A nanobody against a CARDB domain-containing protein from Longimonas

The site on this Longimonas CARDB domain-containing protein posed a problem of mixed chemistry. Exposed nonpolar side chains lay beside acidic ones, so a binder had to cover the greasy surface without stranding carboxylates away from water or hydrogen-bond partners. All structures and binding changes described here were computed, and none was observed experimentally.

Target sequence: MLSLLLLGGIGVGCGSDASSRSEDIEVRNFRYVEQPNGEREFTADVHNTGSEDIPIAQIEVSLFDETGAQMGTQHIEVEDIPSNGSRSFTQALAHDGPVGQARVNSVMVP

Starting nanobody: QVQLQESGGGLVQAGGSLRLSCAASGNISSIFVMGWYRQAPGKEREFVAAIFSSGTTAYADSVKGRFTISRDNAKNTVYLQMNSLKPEDTAVYYCASINRKYWGQGTQVTVSS

A model of the two together, with the target as the first chain:
């Protein structure tokens, strides 16, 4: 007796919300670099694994000194991230202090 | 805590305009992203527009070119200017502090044909 029915065409009733689509964002090749002229900046590729375009995502970067003590955060907005596509960014460090390392902490999609 | 109060909803004919306001009060120092969502009867709540503290804005495809989000930092108020309204824009519109996940009570917008 086959008792398992595959139901194609049942609407799941799920809509998109900000928390669901943030799981579709992958931050790749994140780097914190100091240029020869002393400019300090972040670079990364932001990839959307989802089926919908993402008009904007905010990346939260945690900032640390050389000893690993947290110094704060910086937010980076990335616009127009197409479905199954990527956007690259370069963003200056917006902190005057001696930031020794940085990490992506979270991503938010509104 | 944070309180969000929407205003400006109402009944309007197709092709008309409305401006929604969202006043924020309370402990607002950590709010970085404000926005608007909407929910029509029997449908999921959907994103409409957002504005970041940087001034960067974002819109759902269905409203691009017709809706404009803006803010007045002196008044802690976010606006949604809605032009060229269509019957499918009929919904309860919610103001939100998206990064803090605070919501207003909603304001009804009804667009008649």

Numbering runs sequentially along each chain and follows no antibody scheme. In the starting model, the nanobody's framework residues Tyr37 and Phe47, with Ala50 and Phe52 of CDR2, gathered around the target's last residue, Pro110. Phe52 also lay against target Ile56, Gln58 and Glu77, while Val33 of CDR1 met target Met108. Binder Asp61 sat near a like charge, target Asp53. Every replacement was made in the nanobody, and each mutant was compared with the template, meaning the best design up to that point.

Mutant 1. For Ser54 to His in CDR2, the prediction was weaker binding. The serine had hydrogen-bonded to target Glu77, and with histidine there was no reliable model of the complex. An imidazole can donate a hydrogen bond too, but it probably could not do so from the spot that the short hydroxyl occupied. Ser54 stayed.

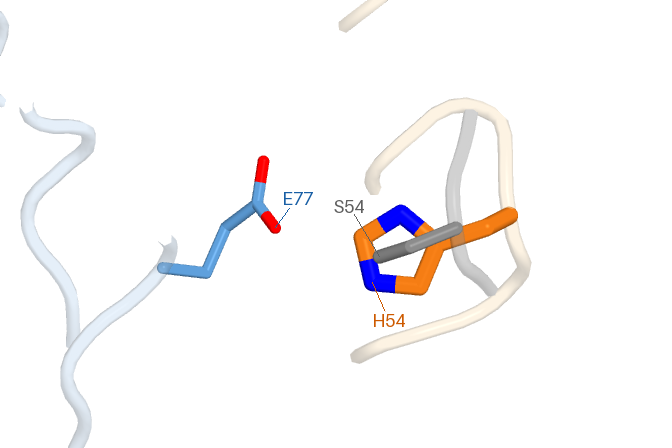
Ser54 to His beside target Glu77, with the old side chain gray, the new one orange and the target's residues blue. Each close-up shows one of several predicted models, with close polar atoms joined by dashes; the text follows the consensus of the predictions, so the two can differ.

Mutant 2. The binder with Ser54 to Ile was predicted to underperform the template. Isoleucine has no side-chain donor for target Glu77, and again no dependable binding mode emerged. With both a polar ring and a branched hydrocarbon rejected, the position appeared to need something small that could hydrogen-bond.

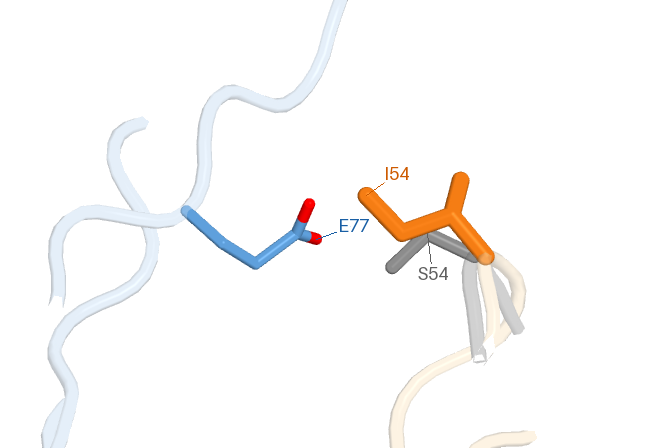
Ser54 to Ile, laid onto the earlier pose, with target Glu77.

Mutant 3. The variant combining Phe52 to Tyr and Ala58 to Trp engaged the target less strongly than the template in the calculation. Both CDR2 residues had rested on target Ile56, and the mutant could not be placed with confidence. Adding a hydroxyl and an indole around the same target side chain may have crowded it, though the two effects could not be separated. Neither replacement was kept.

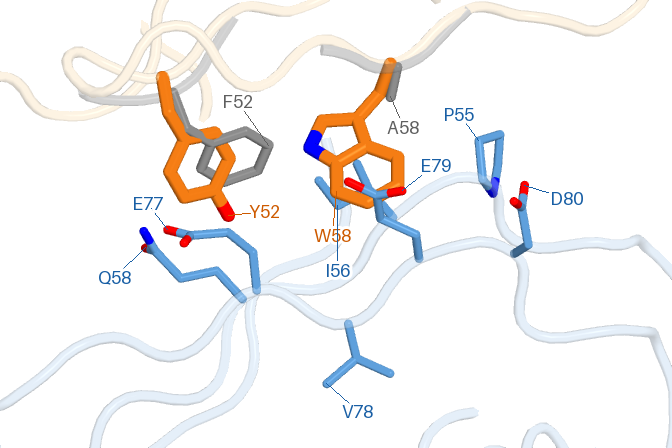
Phe52 to Tyr and Ala58 to Trp, laid onto the earlier pose, with target residues including Pro55, Ile56, Gln58 and Glu77.

Mutant 4. Relative to the template, Asn99 to Asp in CDR3 was predicted to favor complex formation. Both the amide and the carboxylate only grazed target Met108, so direct contacts did not explain the gain. The replacement kept nearly the same shape and added a negative charge, which might have influenced the loop's conformation or longer-range electrostatics. This mutant became the template.

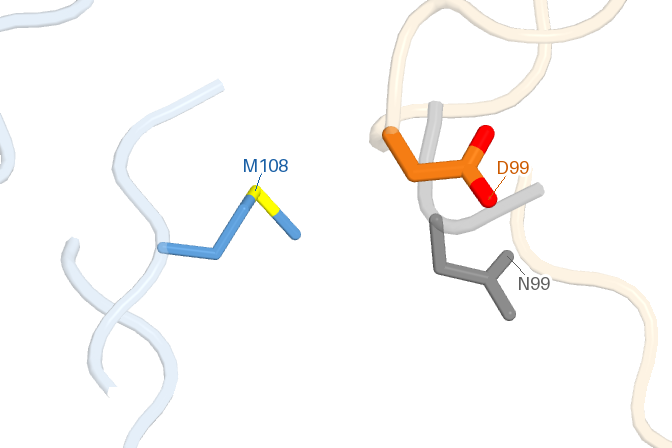
Asn99 to Asp near target Met108.

Mutant 5. With Phe52 to Leu and Asp99 to Ser, predicted binding fell sharply. In the template, the phenyl ring covered target Ile56, Gln58 and Glu77, while Asp99 brushed Met108. The mutant had no trustworthy bound arrangement. Leucine may have fitted the ring's place poorly, but the helpful aspartate was removed at the same time, and either loss could have mattered. The template stood.

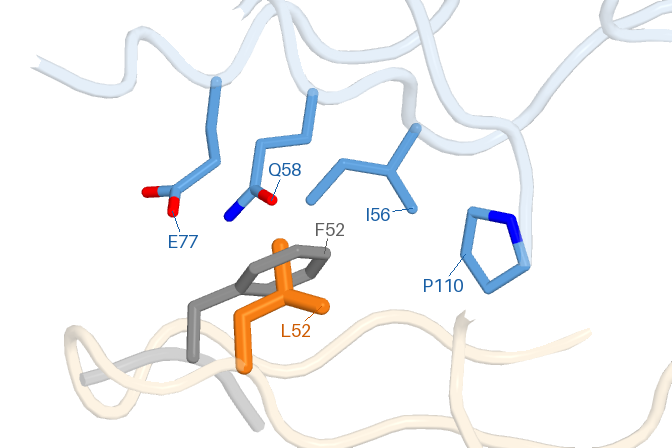
Phe52 to Leu with target Ile56, Gln58, Glu77 and Pro110.

Mutant 6. The binder with Phe52 to Ile and Asp99 to Glu was expected to fall far short of the template. The same contacts were at stake, and the model again failed to settle on a complex. Glutamate preserved the charge at position 99, so keeping an acid there and a hydrophobe at 52 was not enough. Isoleucine's branching near the backbone or glutamate's extra length may have been responsible, and both were dropped.

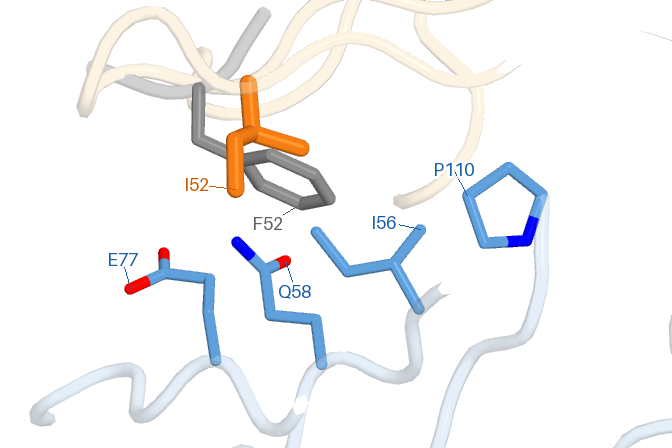
Phe52 to Ile with target Ile56, Gln58, Glu77 and Pro110.

Mutant 7. The Thr57 to Asn variant was modelled to engage the target about as strongly as the template did. Either side chain made only glancing contact with target Glu79. Exchanging one small polar group for another at this margin of CDR2 apparently mattered little, and threonine was retained.

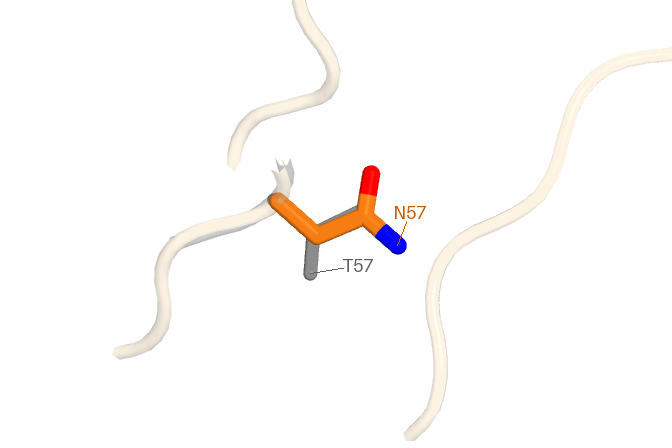
Thr57 to Asn, with no target residue close enough to be drawn.

Mutant 8. In the prediction, Ile98 to Gly in CDR3 favored complex formation. Isoleucine had pressed against target Met108 and Pro110, whereas glycine only skimmed those two and Val109. Elsewhere, binder Phe32 gained contact with target His75, Val33 with Met108 and Ala50 with Pro110, the last two restoring contacts seen at the start. Binder Thr56 lost its contact with target Glu79. Removing the bulky side chain, or freeing the backbone, plausibly let neighboring residues seat better. Gly98 joined Asp99 in the template.

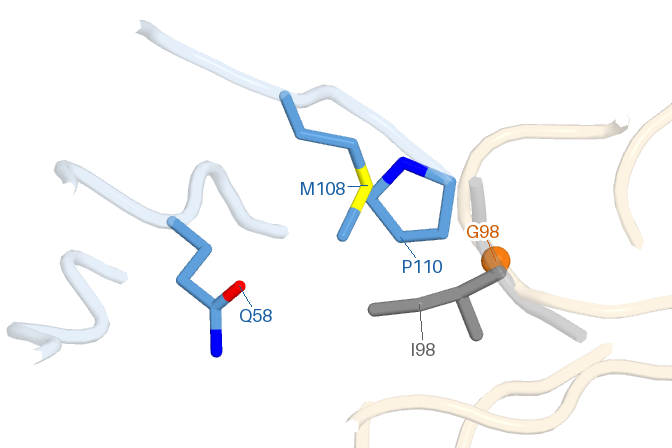
Ile98 to Gly with target Gln58, Met108 and Pro110.

Mutant 9. For Phe32 to Lys together with Phe52 to Met, computed binding went up. In CDR1, lysine gave up the ring's contact with target His75 and found no lasting partner. Met52 kept target Ile56 and Glu77 but let go of Gln58 and Pro110. Meanwhile, binder Thr56 formed a hydrogen bond to Glu77, and Ala58 reached target Pro55. A flexible, unbranched methionine may have let CDR2 settle more closely, and lysine suits a solvent-exposed position, but neither could be credited alone. Both were carried forward.

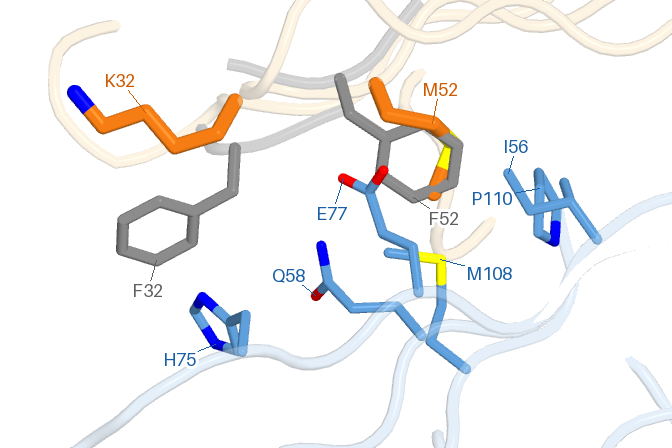
Phe52 to Met and Phe32 to Lys, with target residues including Ile56, Gln58, His75 and Glu77.

Mutant 10. The binder with Ala58 to Glu was predicted to do much worse than the template. The alanine methyl had nestled against target Pro55 and Ile56, and glutamate left no credible complex. It probably brought too much bulk, as tryptophan may have done earlier, along with a charge ill suited to a nonpolar patch on an acidic surface. Ala58 remained.

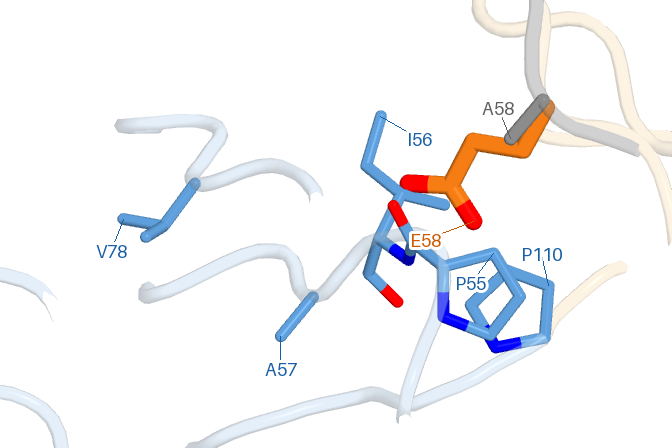
Ala58 to Glu, laid onto the earlier pose, with target residues including Pro55 and Ile56.

Mutant 11. The Ala50 to Met variant engaged the target far less strongly than the template, according to the model. Alanine had helped cradle target Pro110, and with methionine the binder's placement became uncertain. Since both side chains are nonpolar, size was the likely problem: the longer one would have claimed space needed by the proline ring. It was discarded.

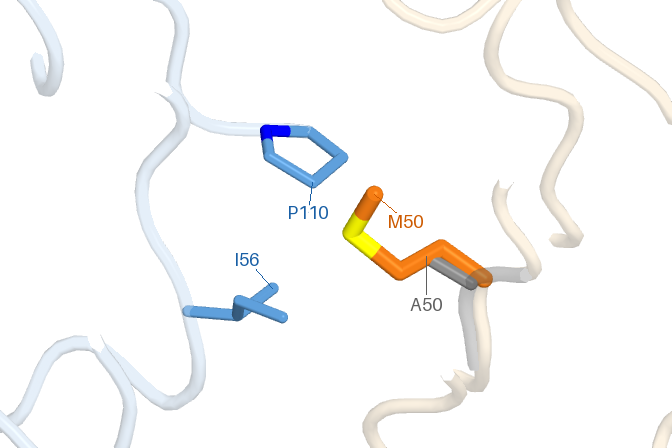
Ala50 to Met, laid onto the earlier pose, with target Ile56 and Pro110.

Mutant 12. Met52 to Trp combined with Arg100 to Tyr was predicted to strongly disfavor complex formation. Met52 had lain against target Ile56 and Glu77. Arg100, in CDR3, had contacted target Ser19 and hydrogen-bonded to the Pro110 backbone, despite the nearby positive charge of target Arg21. No convincing complex was obtained. The indole may have been too large, or tyrosine unable to stand in for the guanidinium, and the template was unchanged.

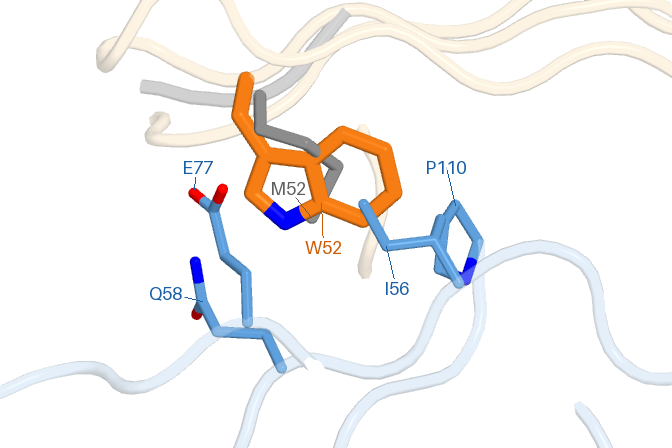
Met52 to Trp, laid onto the earlier pose, with target Ile56, Gln58, Glu77 and Pro110.

Mutant 13. With Val33 to Ile and Arg100 to His, the forecast was a steep drop in binding. Ile33 kept valine's contact with target Met108 and added Gln58 and Pro110. His100 touched target Ala18 and Pro110 and hydrogen-bonded to the Ser19 backbone, while binder Lys64 gained a salt bridge to target Asp80. These additions did not account for the decline. The loss of arginine's hydrogen bond to the Pro110 backbone may have, or isoleucine may have crowded that region. Neither replacement survived.

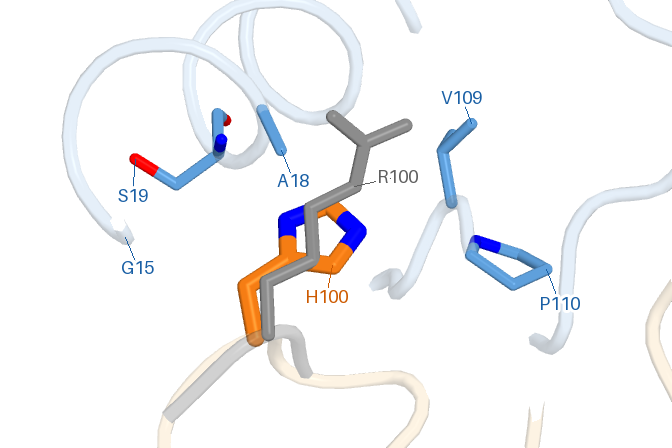
Arg100 to His, with the old binder laid onto the new pose, near target residues including Ala18, Ser19 and Pro110.

Mutant 14. The binder with Ser53 to Trp and Asp99 to Ser trailed the template badly in predicted binding. Ser53 had made light contact with target Gln58 and Glu77, and Asp99 with Ala18 and Met108. The mutant's position on the target was left unresolved. An indole might have disturbed CDR2 next to Ser54, and the aspartate had again been removed, so the cause remained ambiguous. Both original residues stayed.

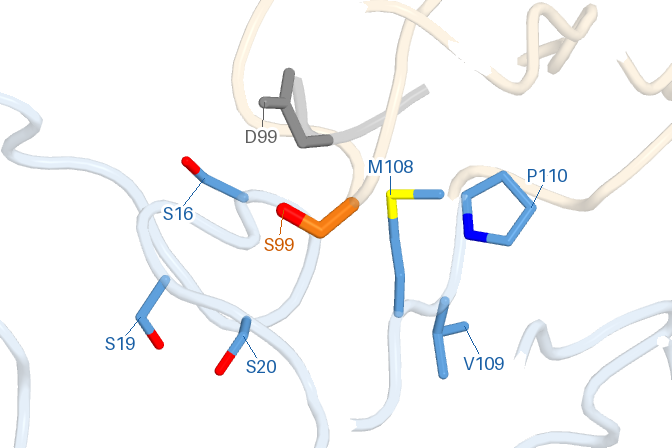
Asp99 to Ser with target residues including Ser19, Met108 and Pro110.

Mutant 15. The Lys101 to Arg variant was computed to bind about as strongly as the template. Neither basic side chain held a persistent contact with the target, consistent with a CDR3 position outside the interface. The salt bridge between binder Lys64 and target Asp80 appeared again without evident benefit, and Lys101 was kept.

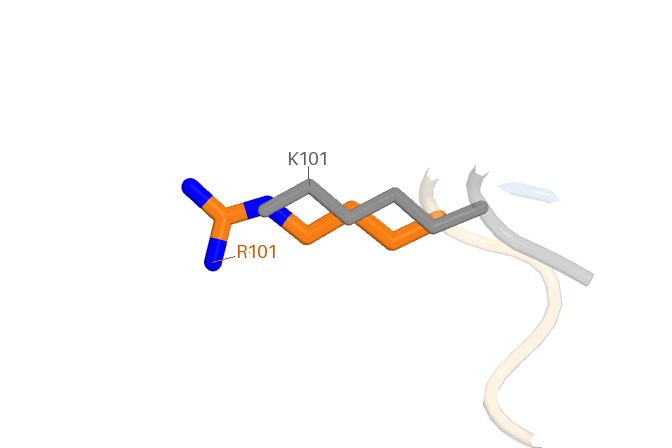
Lys101 to Arg, with no target residue near enough to be drawn.

Mutant 16. Relative to the template, Ser53 to Asn seemed in the model to leave complex formation essentially unaffected. Asparagine lost serine's faint contacts with target Gln58 and Glu77, which suggested that they contributed little. The template kept its serine.

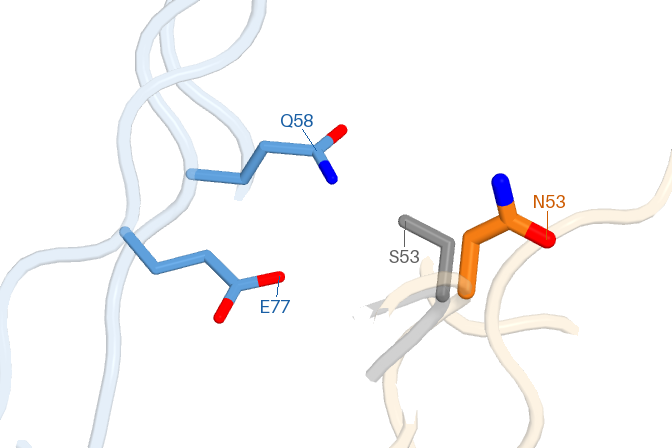
Ser53 to Asn with target Gln58 and Glu77.

The best design overall was mutant 9, carrying Phe32 to Lys, Phe52 to Met, Ile98 to Gly and Asn99 to Asp. It was predicted to bind far better than the starting nanobody, and its interface was modelled with confidence.

Final nanobody: QVQLQESGGGLVQAGGSLRLSCAASGNISSIKVMGWYRQAPGKEREFVAAIMSSGTTAYADSVKGRFTISRDNAKNTVYLQMNSLKPEDTAVYYCASGDRKYWGQGTQVTVSS

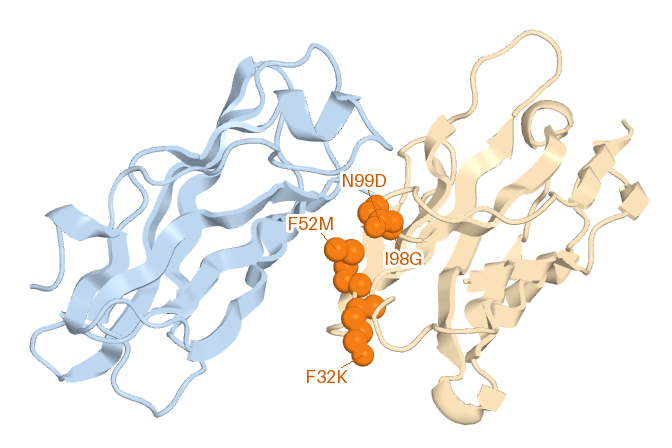
The whole final complex, with the target pale blue, the binder pale orange and the side chains that differ from the start as orange spheres.

The predictions favored a snug nonpolar cradle for target Pro110, made from binder Tyr37, Phe47 and a small Ala50, with Val33 against target Met108. They favored another small side chain, Ala58, against target Pro55 and Ile56, and short hydroxyl donors, Ser54 and Thr56, for target Glu77. Flexible Met52 spanned Ile56 and Glu77, although its benefit was seen only together with Lys32. In CDR3, the preferred combination was glycine at 98, aspartate at 99 and an arginine at 100 reaching the Pro110 backbone. Binder positions 53, 57 and 101 tolerated conservative replacements.

The clearest things to avoid were a larger side chain at binder position 50 or 54 and a long acidic one at 58. Replacing Asp99 or Arg100 also accompanied large predicted losses, though always alongside another change. Overall, the models favored small, well-fitted side chains over added bulk, and extra contacts alone did not make a better design.